Biochemist: The target is an HPt domain-containing protein from Bdellovibrionales, with this sequence: METSLTETTVDPDIYELVPGFCESRKKDLQALNTHLSANDFNAIAKISHTIKGIARPYGFPTLETLIIQLEKAAKTSDRMTCTKLLTEIDTYFKSYCNS

The starting minibinder has this sequence: SLEAAKALRDEIKNLIKKGLKIVDKLTDKLVKGDNNVDDLVVELDELKKSMDSVREARKGISDPGQGALIDNQIDFLNAIYRAIKDDIDIILAA

Backbone model:
Amino acid sequence: METSLTETTVDPDIYELVPGFCESRKKDLQALNTHLSANDFNAIAKISHTIKGIARPYGFPTLETLIIQLEKAAKTSDRMTCTKLLTEIDTYFKSYCNS
Amino acid sequence: SLEAAKALRDEIKNLIKKGLKIVDKLTDKLVKGDNNVDDLVVELDELKKSMDSVREARKGISDPGQGALIDNQIDFLNAIYRAIKDDIDIILAA
């Protein structure tokens, strides 16, 4: 059976936009992993900050929580924490944005 | 009227789409290390002007239910705008 594309209920006009949101965020996850491999923590913090501003309104409060932690870890160049959080974010995102 | 409310909701949805496109362009520049955001500043300014127009049109919506939906959608659009502006401001300050 069909599962919801979002963790929480959002109004139908916003829900319609979720597939586009998901595609953009898949690109962001790829970029985040690339920057992690390059130890470019400044780029990780910037991308995380942008995602943080839009995650909860689109029905992804867990993403907001994880991305806040990722931004903080990146600002302290904490590679180990960034790696753990990106794995968690990837797993979370596959649960909702799998198409 | 309900027609006016639906038209405004459609406009806000289109502005949200534009904002997400700006986010994508910004992220692409960050991946490439491209600090030239002049085009994005122009697009963001145009978005802001459209948001001002939306706030004015909101005043004409008297239905409480439609008003609440529109206010929530404006909040979403504001969050997108702020996220973009914060990142652009950091890049320009560098």

Structural biologist: Every structure and outcome here reflects how a prediction model sees the interface, and none is a laboratory measurement.

Biochemist: What does Ala83Leu, in the binder's third helix, do?

Structural biologist: Predicted binding is about the same, so the starting design remains our baseline, the best design so far. Leucine rests against target Thr50, as alanine does. Meanwhile, binder Ile80 loses contact with target Ile54, and binder Asp86 loses its hydrogen bond to target His49. The extra bulk seems to bring no net benefit.

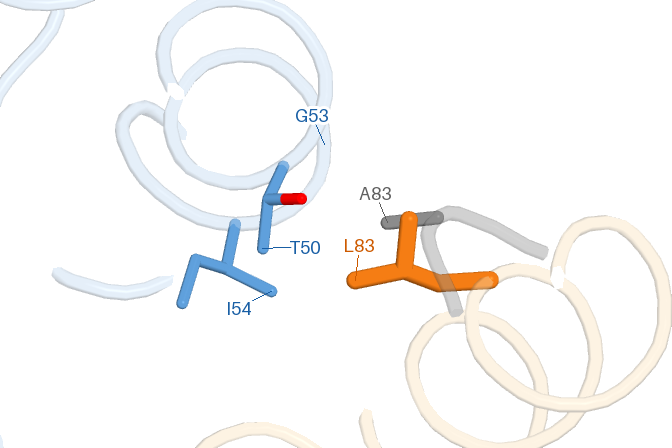
Ala83Leu with target Thr50, Gly53 and Ile54, showing the old side chain in gray, the new one in orange and target residues in blue. Dashes in these pictures mark polar contacts in a single prediction; the text counts only contacts that most of the models share.

Biochemist: How about Leu20Phe, in the first helix?

Structural biologist: The calculation has no real preference, and the baseline stands. Phenylalanine keeps leucine's contact with target Tyr58 and also reaches target Phe21. Aromatic rings often sit well together, but the added contact brings no predicted advantage here.

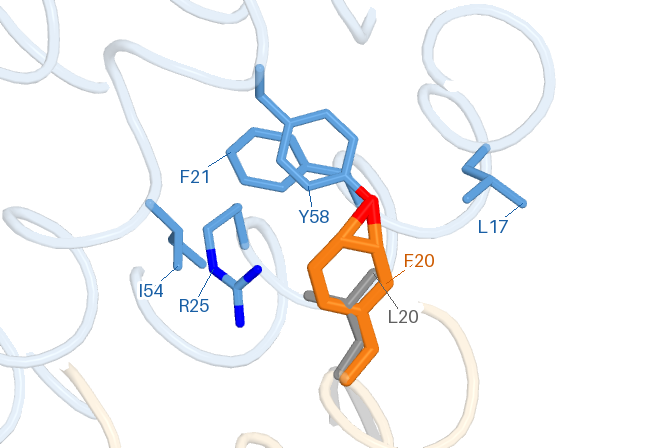
Leu20Phe, shown with target Leu17, Phe21, Arg25, Ile54 and Tyr58.

Biochemist: And Leu20Ser at the same position?

Structural biologist: That is computed to be favorable, and it becomes the baseline. Where leucine lies against target Tyr58, serine forms a hydrogen bond with it. Tyrosine has a hydroxyl as well as a ring, so it can take a polar partner. The gain could come from that bond or from removing bulk, and this edit alone cannot separate the two.

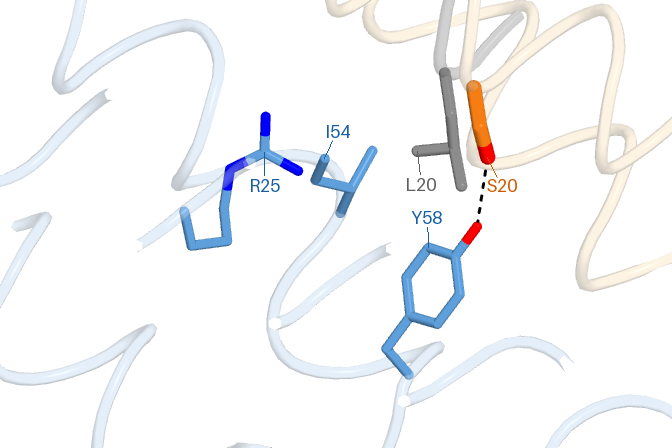
Leu20Ser beside target Arg25, Ile54 and Tyr58.

Biochemist: With Ser20 in the binder, what comes of Gln73Ser in the third helix?

Structural biologist: The modelled interaction is essentially unchanged, so glutamine stays. Its hydrogen bond to target Asp13 disappears with the shorter serine, which only grazes target Asp13 and Ile14. Binder Lys13 gains a salt bridge to that same aspartate, which may compensate.

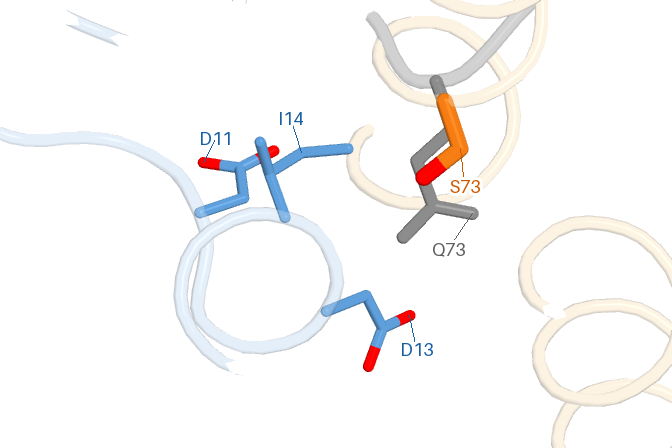
Gln73Ser with Asp11, Asp13 and Ile14 of the target.

Biochemist: What if that first-helix lysine changes, as in Lys13Tyr?

Structural biologist: This candidate comes out level with the baseline and is not carried forward. Lysine touches target Glu16 and Leu17 and forms a salt bridge with the glutamate. Tyrosine hydrogen-bonds to Glu16 instead and lies against target Asp13 and Leu17. Binder Ile16 also gains contact with target Ile14, and binder Val23 with target Ile54, so new packing may offset the lost charge pair.

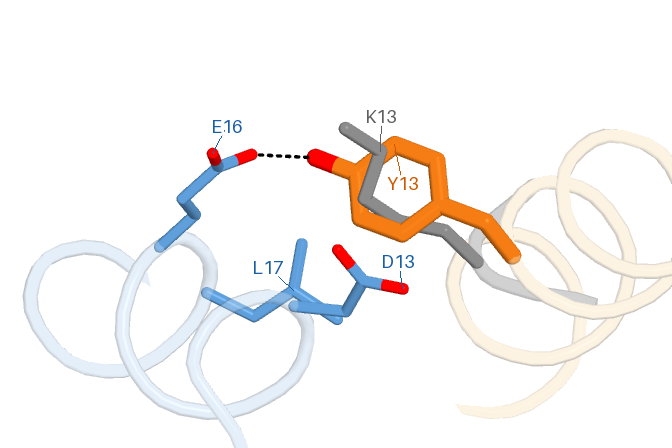
Lys13Tyr alongside target Asp13, Glu16 and Leu17.

Biochemist: Further along the first helix, how does Thr27Ile fare?

Structural biologist: Predicted binding is stronger, and Ile27 joins Ser20 in the baseline. Threonine contacts target Thr50, whereas isoleucine reaches target Asp28 and Ile47 as well. Both side chains branch close to the backbone, but isoleucine has an ethyl group in place of the hydroxyl. It probably fills this partly nonpolar patch more completely.

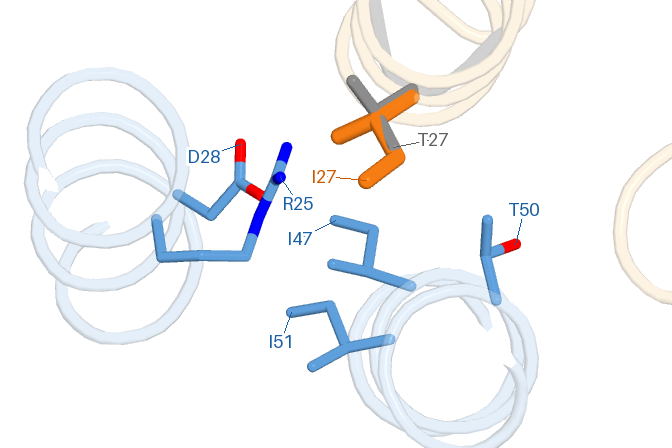
Thr27Ile among target Arg25, Asp28, Ile47, Thr50 and Ile51.

Biochemist: What happens with Ile27Tyr?

Structural biologist: The calculation strongly disfavors it, so isoleucine stays. Tyrosine keeps contact with target Asp28 and Thr50, trades Ile47 for Arg25 and Ile54, and hydrogen-bonds to the target backbone at Thr50 and Ile51. Binder Ile80 gains contact with target Ile54, but binder Asp24 loses its salt bridge to target Arg25. The ring may be too large to fit without disturbing its neighbors, despite its new contacts.

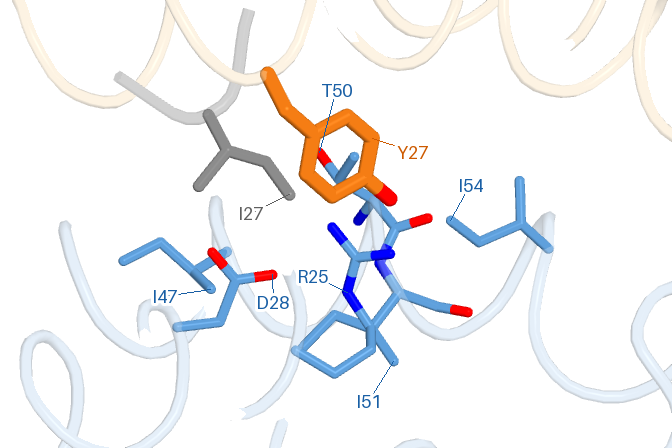
Ile27Tyr with target Arg25, Asp28, Ile47, Thr50, Ile51 and Ile54.

Biochemist: And Phe76Tyr, in the third helix?

Structural biologist: The modelled interaction gets weaker, and the baseline keeps phenylalanine. Its ring nestles against target Ile14, Pro57 and Tyr58. Tyrosine holds the first two but loses Tyr58, and binder Leu69 loses contact with target Asp11. The only chemical addition is a hydroxyl, which suggests that this largely hydrophobic site accommodates a polar tip poorly.

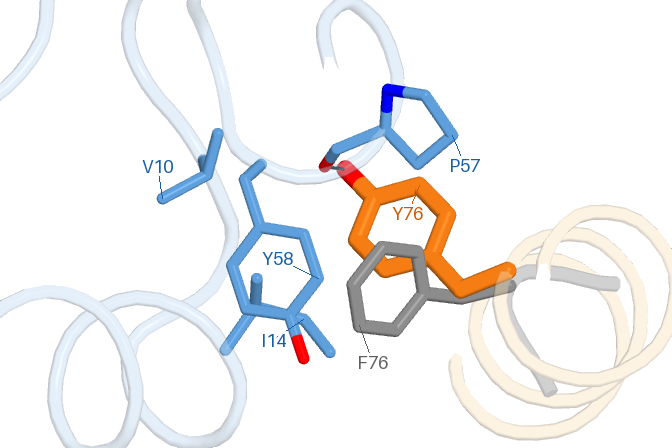
Phe76Tyr shown with target Val10, Ile14, Pro57 and Tyr58.

Biochemist: Back in the first helix, what about Ser20Ile?

Structural biologist: It is computed to be unfavorable, so serine remains. The hydrogen bond to target Tyr58 gives way to a nonpolar contact. Binder Val31 also parts from target Ala31, and binder Leu69 from target Asp11. Since leucine trails serine too, a bulky side chain here may hinder how the helices settle onto the target.

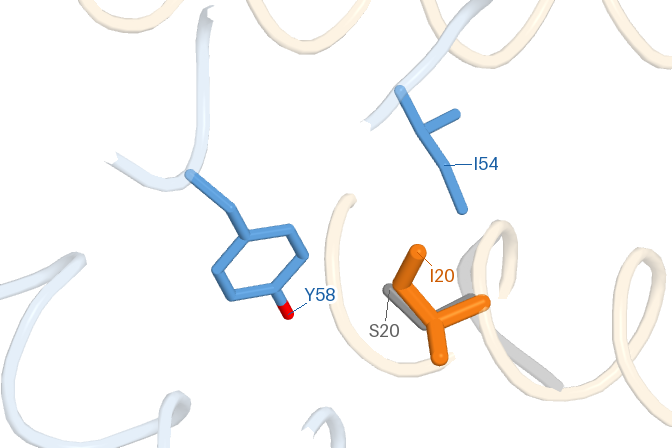
Ser20Ile next to target Ile54 and Tyr58.

Biochemist: Does Ala79Ser, in the third helix, change anything?

Structural biologist: Predicted binding hardly moves, and alanine is retained. Either residue only brushes target Gly53 and Pro57, and the new hydroxyl finds no hydrogen-bond partner on the target.

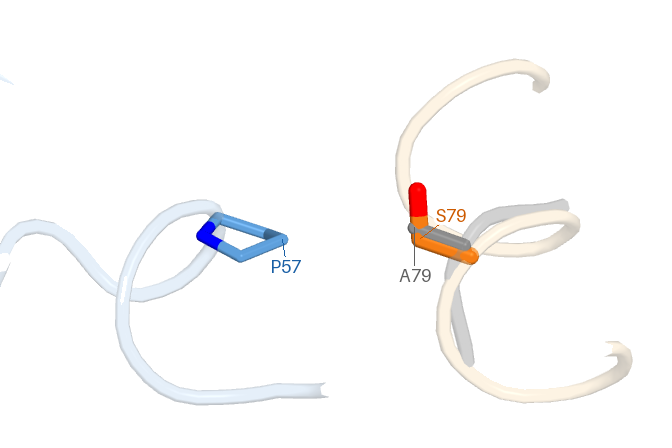
Ala79Ser with target Pro57.

Biochemist: How does Ile27Ser, in the first helix, compare?

Structural biologist: Predicted binding is weaker, so the baseline holds. Serine hydrogen-bonds to target Asp28 but gives up isoleucine's packing against target Asp28, Ile47 and Thr50. Binder Asp86 gains a hydrogen bond to target His49, while binder Leu69 and Asp87 lose packing with target Asp11 and Thr50, respectively. The polar bonds apparently cannot replace a well-fitted hydrophobic side chain.

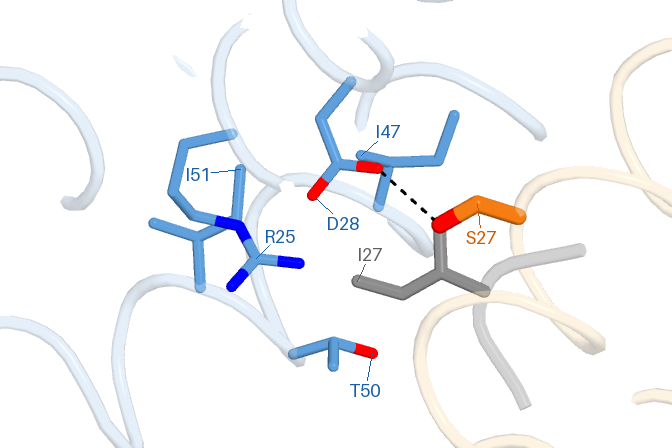
Ile27Ser among target Arg25, Asp28, Ile47, Thr50 and Ile51.

Biochemist: And Leu26Gln, one position earlier?

Structural biologist: That edit is computed to be neutral and is left out. Leucine and glutamine both make only glancing contact with target Thr50, so the position is probably too peripheral for this change in polarity to matter.

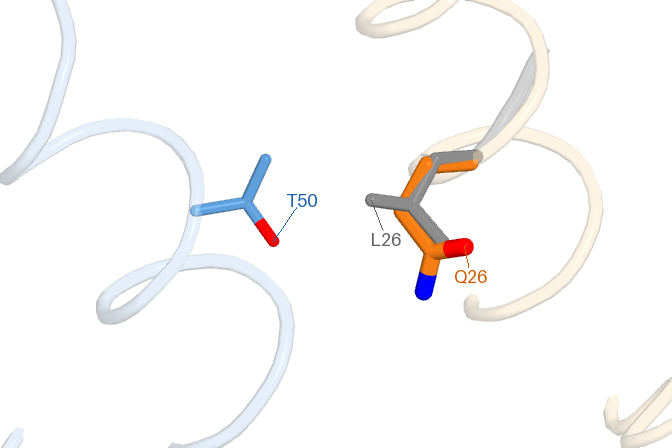
Leu26Gln beside target Thr50.

Biochemist: What does Asp87Met do in the third helix?

Structural biologist: The modelled interaction gets much stronger, and the baseline now carries Ser20, Ile27 and Met87. Aspartate touches and hydrogen-bonds to target Thr50, whereas methionine lies against target Lys46 and His49. Its flexible, nonpolar chain plausibly suits the lysine's hydrocarbon stem and the histidine's ring. Removing a charge that is costly to shield from water may also help.

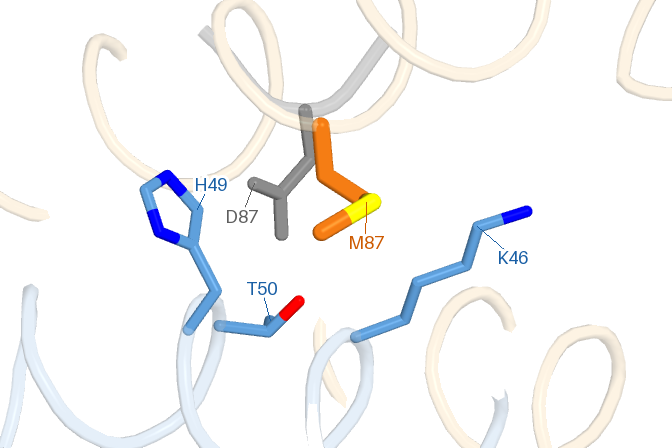
Asp87Met with target Lys46, His49 and Thr50.

Biochemist: On that baseline, how does Ile27His fare in the first helix?

Structural biologist: It is disfavored by the calculation and is not kept. Histidine hydrogen-bonds to target Asp28 and contacts that residue, Thr50 and Ile51, but loses target Ile47. The binder's own Asp28 gains a salt bridge to target Lys27. However, binder Lys13 loses contact with target Asp13, and binder Val31 loses both its contact with target Ala31 and its backbone hydrogen bond to target His35. Threonine, tyrosine, serine and histidine all miss target Ile47, so that hydrophobic contact may be what sets isoleucine apart.

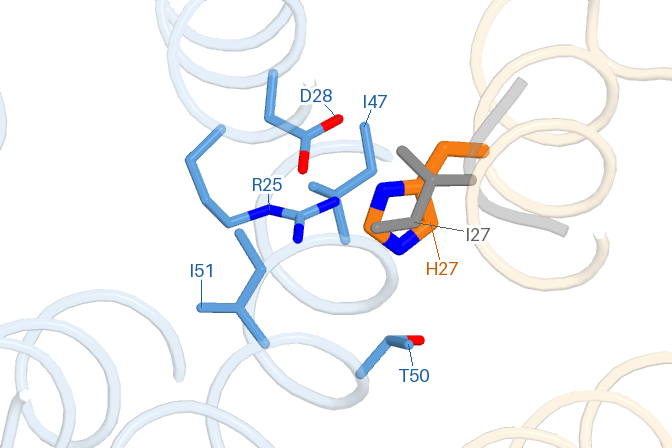
Ile27His with target Arg25, Asp28, Ile47, Thr50 and Ile51.

Biochemist: What about Leu30Phe, a helical turn further on?

Structural biologist: Predicted binding weakens, so leucine stays. Both residues sit against target Lys46 and Ile47, so their direct contacts do not explain the difference. Binder Val31 does lose its backbone hydrogen bond to target His35, hinting that the ring shifts this end of the helix.

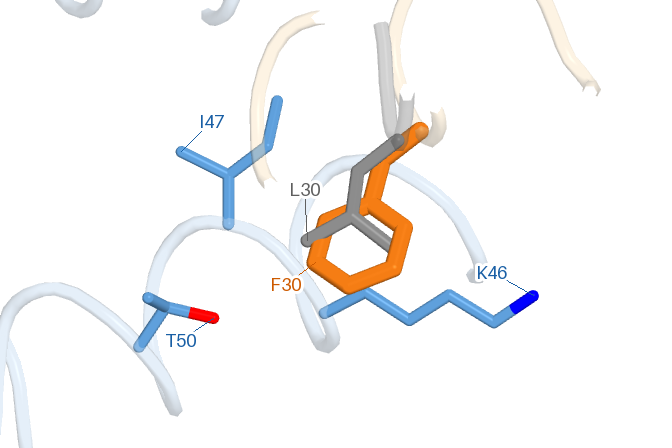
Leu30Phe alongside target Lys46, Ile47 and Thr50.

Biochemist: How does Ala79Ser behave with Met87 now in the same binder helix?

Structural biologist: The calculation is again indifferent, and the baseline is unchanged. Alanine skims target Gly53, Ile54 and Pro57, and serine skims just Gly53 and Pro57. Either small residue seems acceptable in both backgrounds.

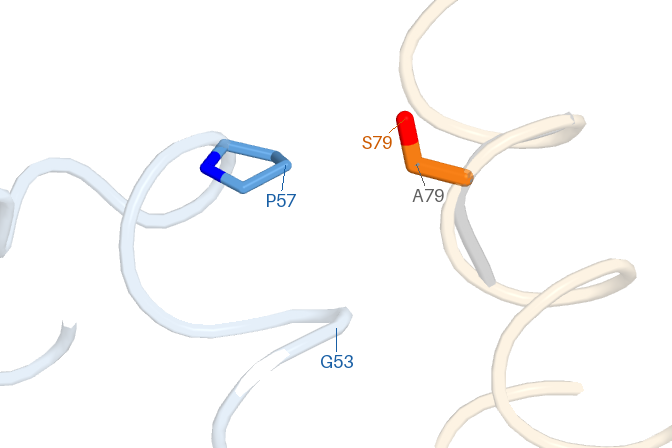
Ala79Ser with target Gly53 and Pro57.

Biochemist: And Gln73Tyr, earlier in that helix?

Structural biologist: Predicted binding stays about level, so glutamine remains. Tyrosine preserves the hydrogen bonds to target Asp11 and Asp13 and adds packing against both, plus target Ile14. The contacts do not explain why that brings no gain, though the serine candidate also suggests a tolerant position.

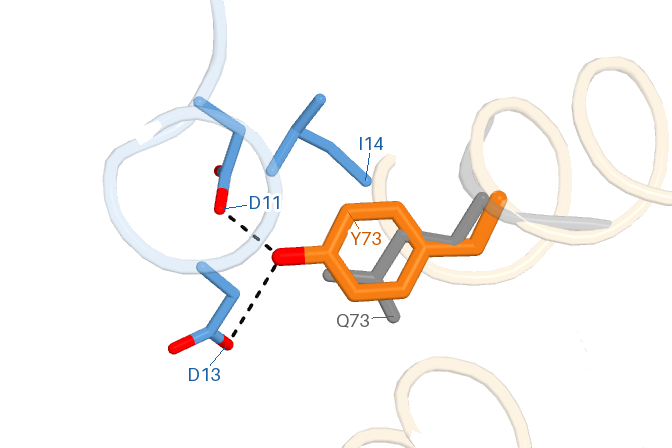
Gln73Tyr beside target Asp11, Asp13 and Ile14.

Biochemist: What comes of Ser20Gly in the first helix?

Structural biologist: The modelled interaction is much the same, and the baseline keeps serine. Glycine loses the hydrogen bond to target Tyr58 and scarcely reaches that residue. This suggests that serine's advantage over leucine and isoleucine owes more to its small size than to its hydroxyl.

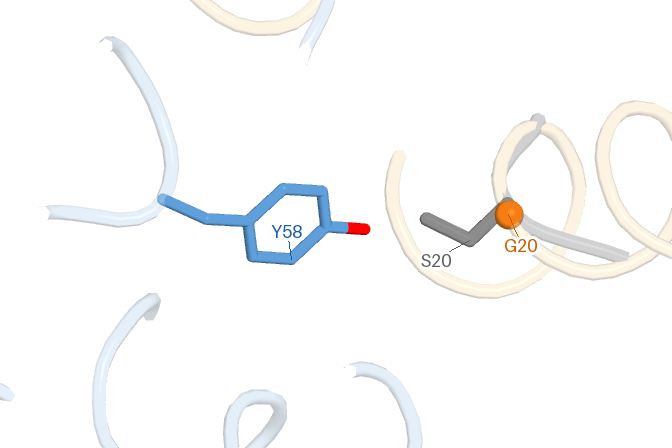
Ser20Gly with target Tyr58.

Biochemist: Which candidate ranks best overall?

Structural biologist: The one carrying Leu20Ser/Thr27Ile/Asp87Met. Its predicted binding is much stronger than the starting design's, and its interface is modelled with confidence. Its sequence is: SLEAAKALRDEIKNLIKKGSKIVDKLIDKLVKGDNNVDDLVVELDELKKSMDSVREARKGISDPGQGALIDNQIDFLNAIYRAIKDMIDIILAA

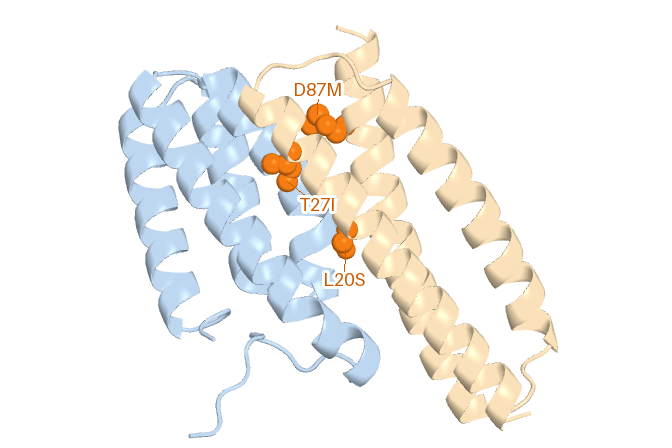
The whole final complex, with the target in pale blue, the binder in pale orange and the Leu20Ser/Thr27Ile/Asp87Met side chains as orange spheres.

Biochemist: So what does this target want from a binder?

Structural biologist: The predictions favor two helices presenting well-fitted nonpolar side chains, supported by polar contacts. On the binder's first helix, Ile16 and Lys17 meet target Leu17, Val23 meets target Ile54, and Val31 meets target Ala31 and His35. Binder Arg9, Lys13 and Asp24 form salt bridges with target Asp13, Glu16 and Arg25, respectively. On the third helix, binder Leu69 meets target Asp11, while binder Asp86 and Ile90 engage target His49. Most of these positions are never varied, so their importance is inferred from the modelled structure.

The clearest computed preferences in the binder are a small residue at 20, facing target Tyr58, and isoleucine at 27, reaching target Ile47. Leucine is favored at 30, and phenylalanine at 76 against target Ile14, Pro57 and Tyr58. The largest predicted gain comes from methionine at 87, beside target Lys46 and His49. Binder positions 13, 26, 73, 79 and 83 tolerate the edits tried, without benefit.

The calculations argue against bulk at 20, polar residues at 27, phenylalanine at 30, a ring hydroxyl at 76 and aspartate at 87. On this surface, they seem to favor a side chain of suitable size and nonpolar character over one that simply adds hydrogen bonds or contacts.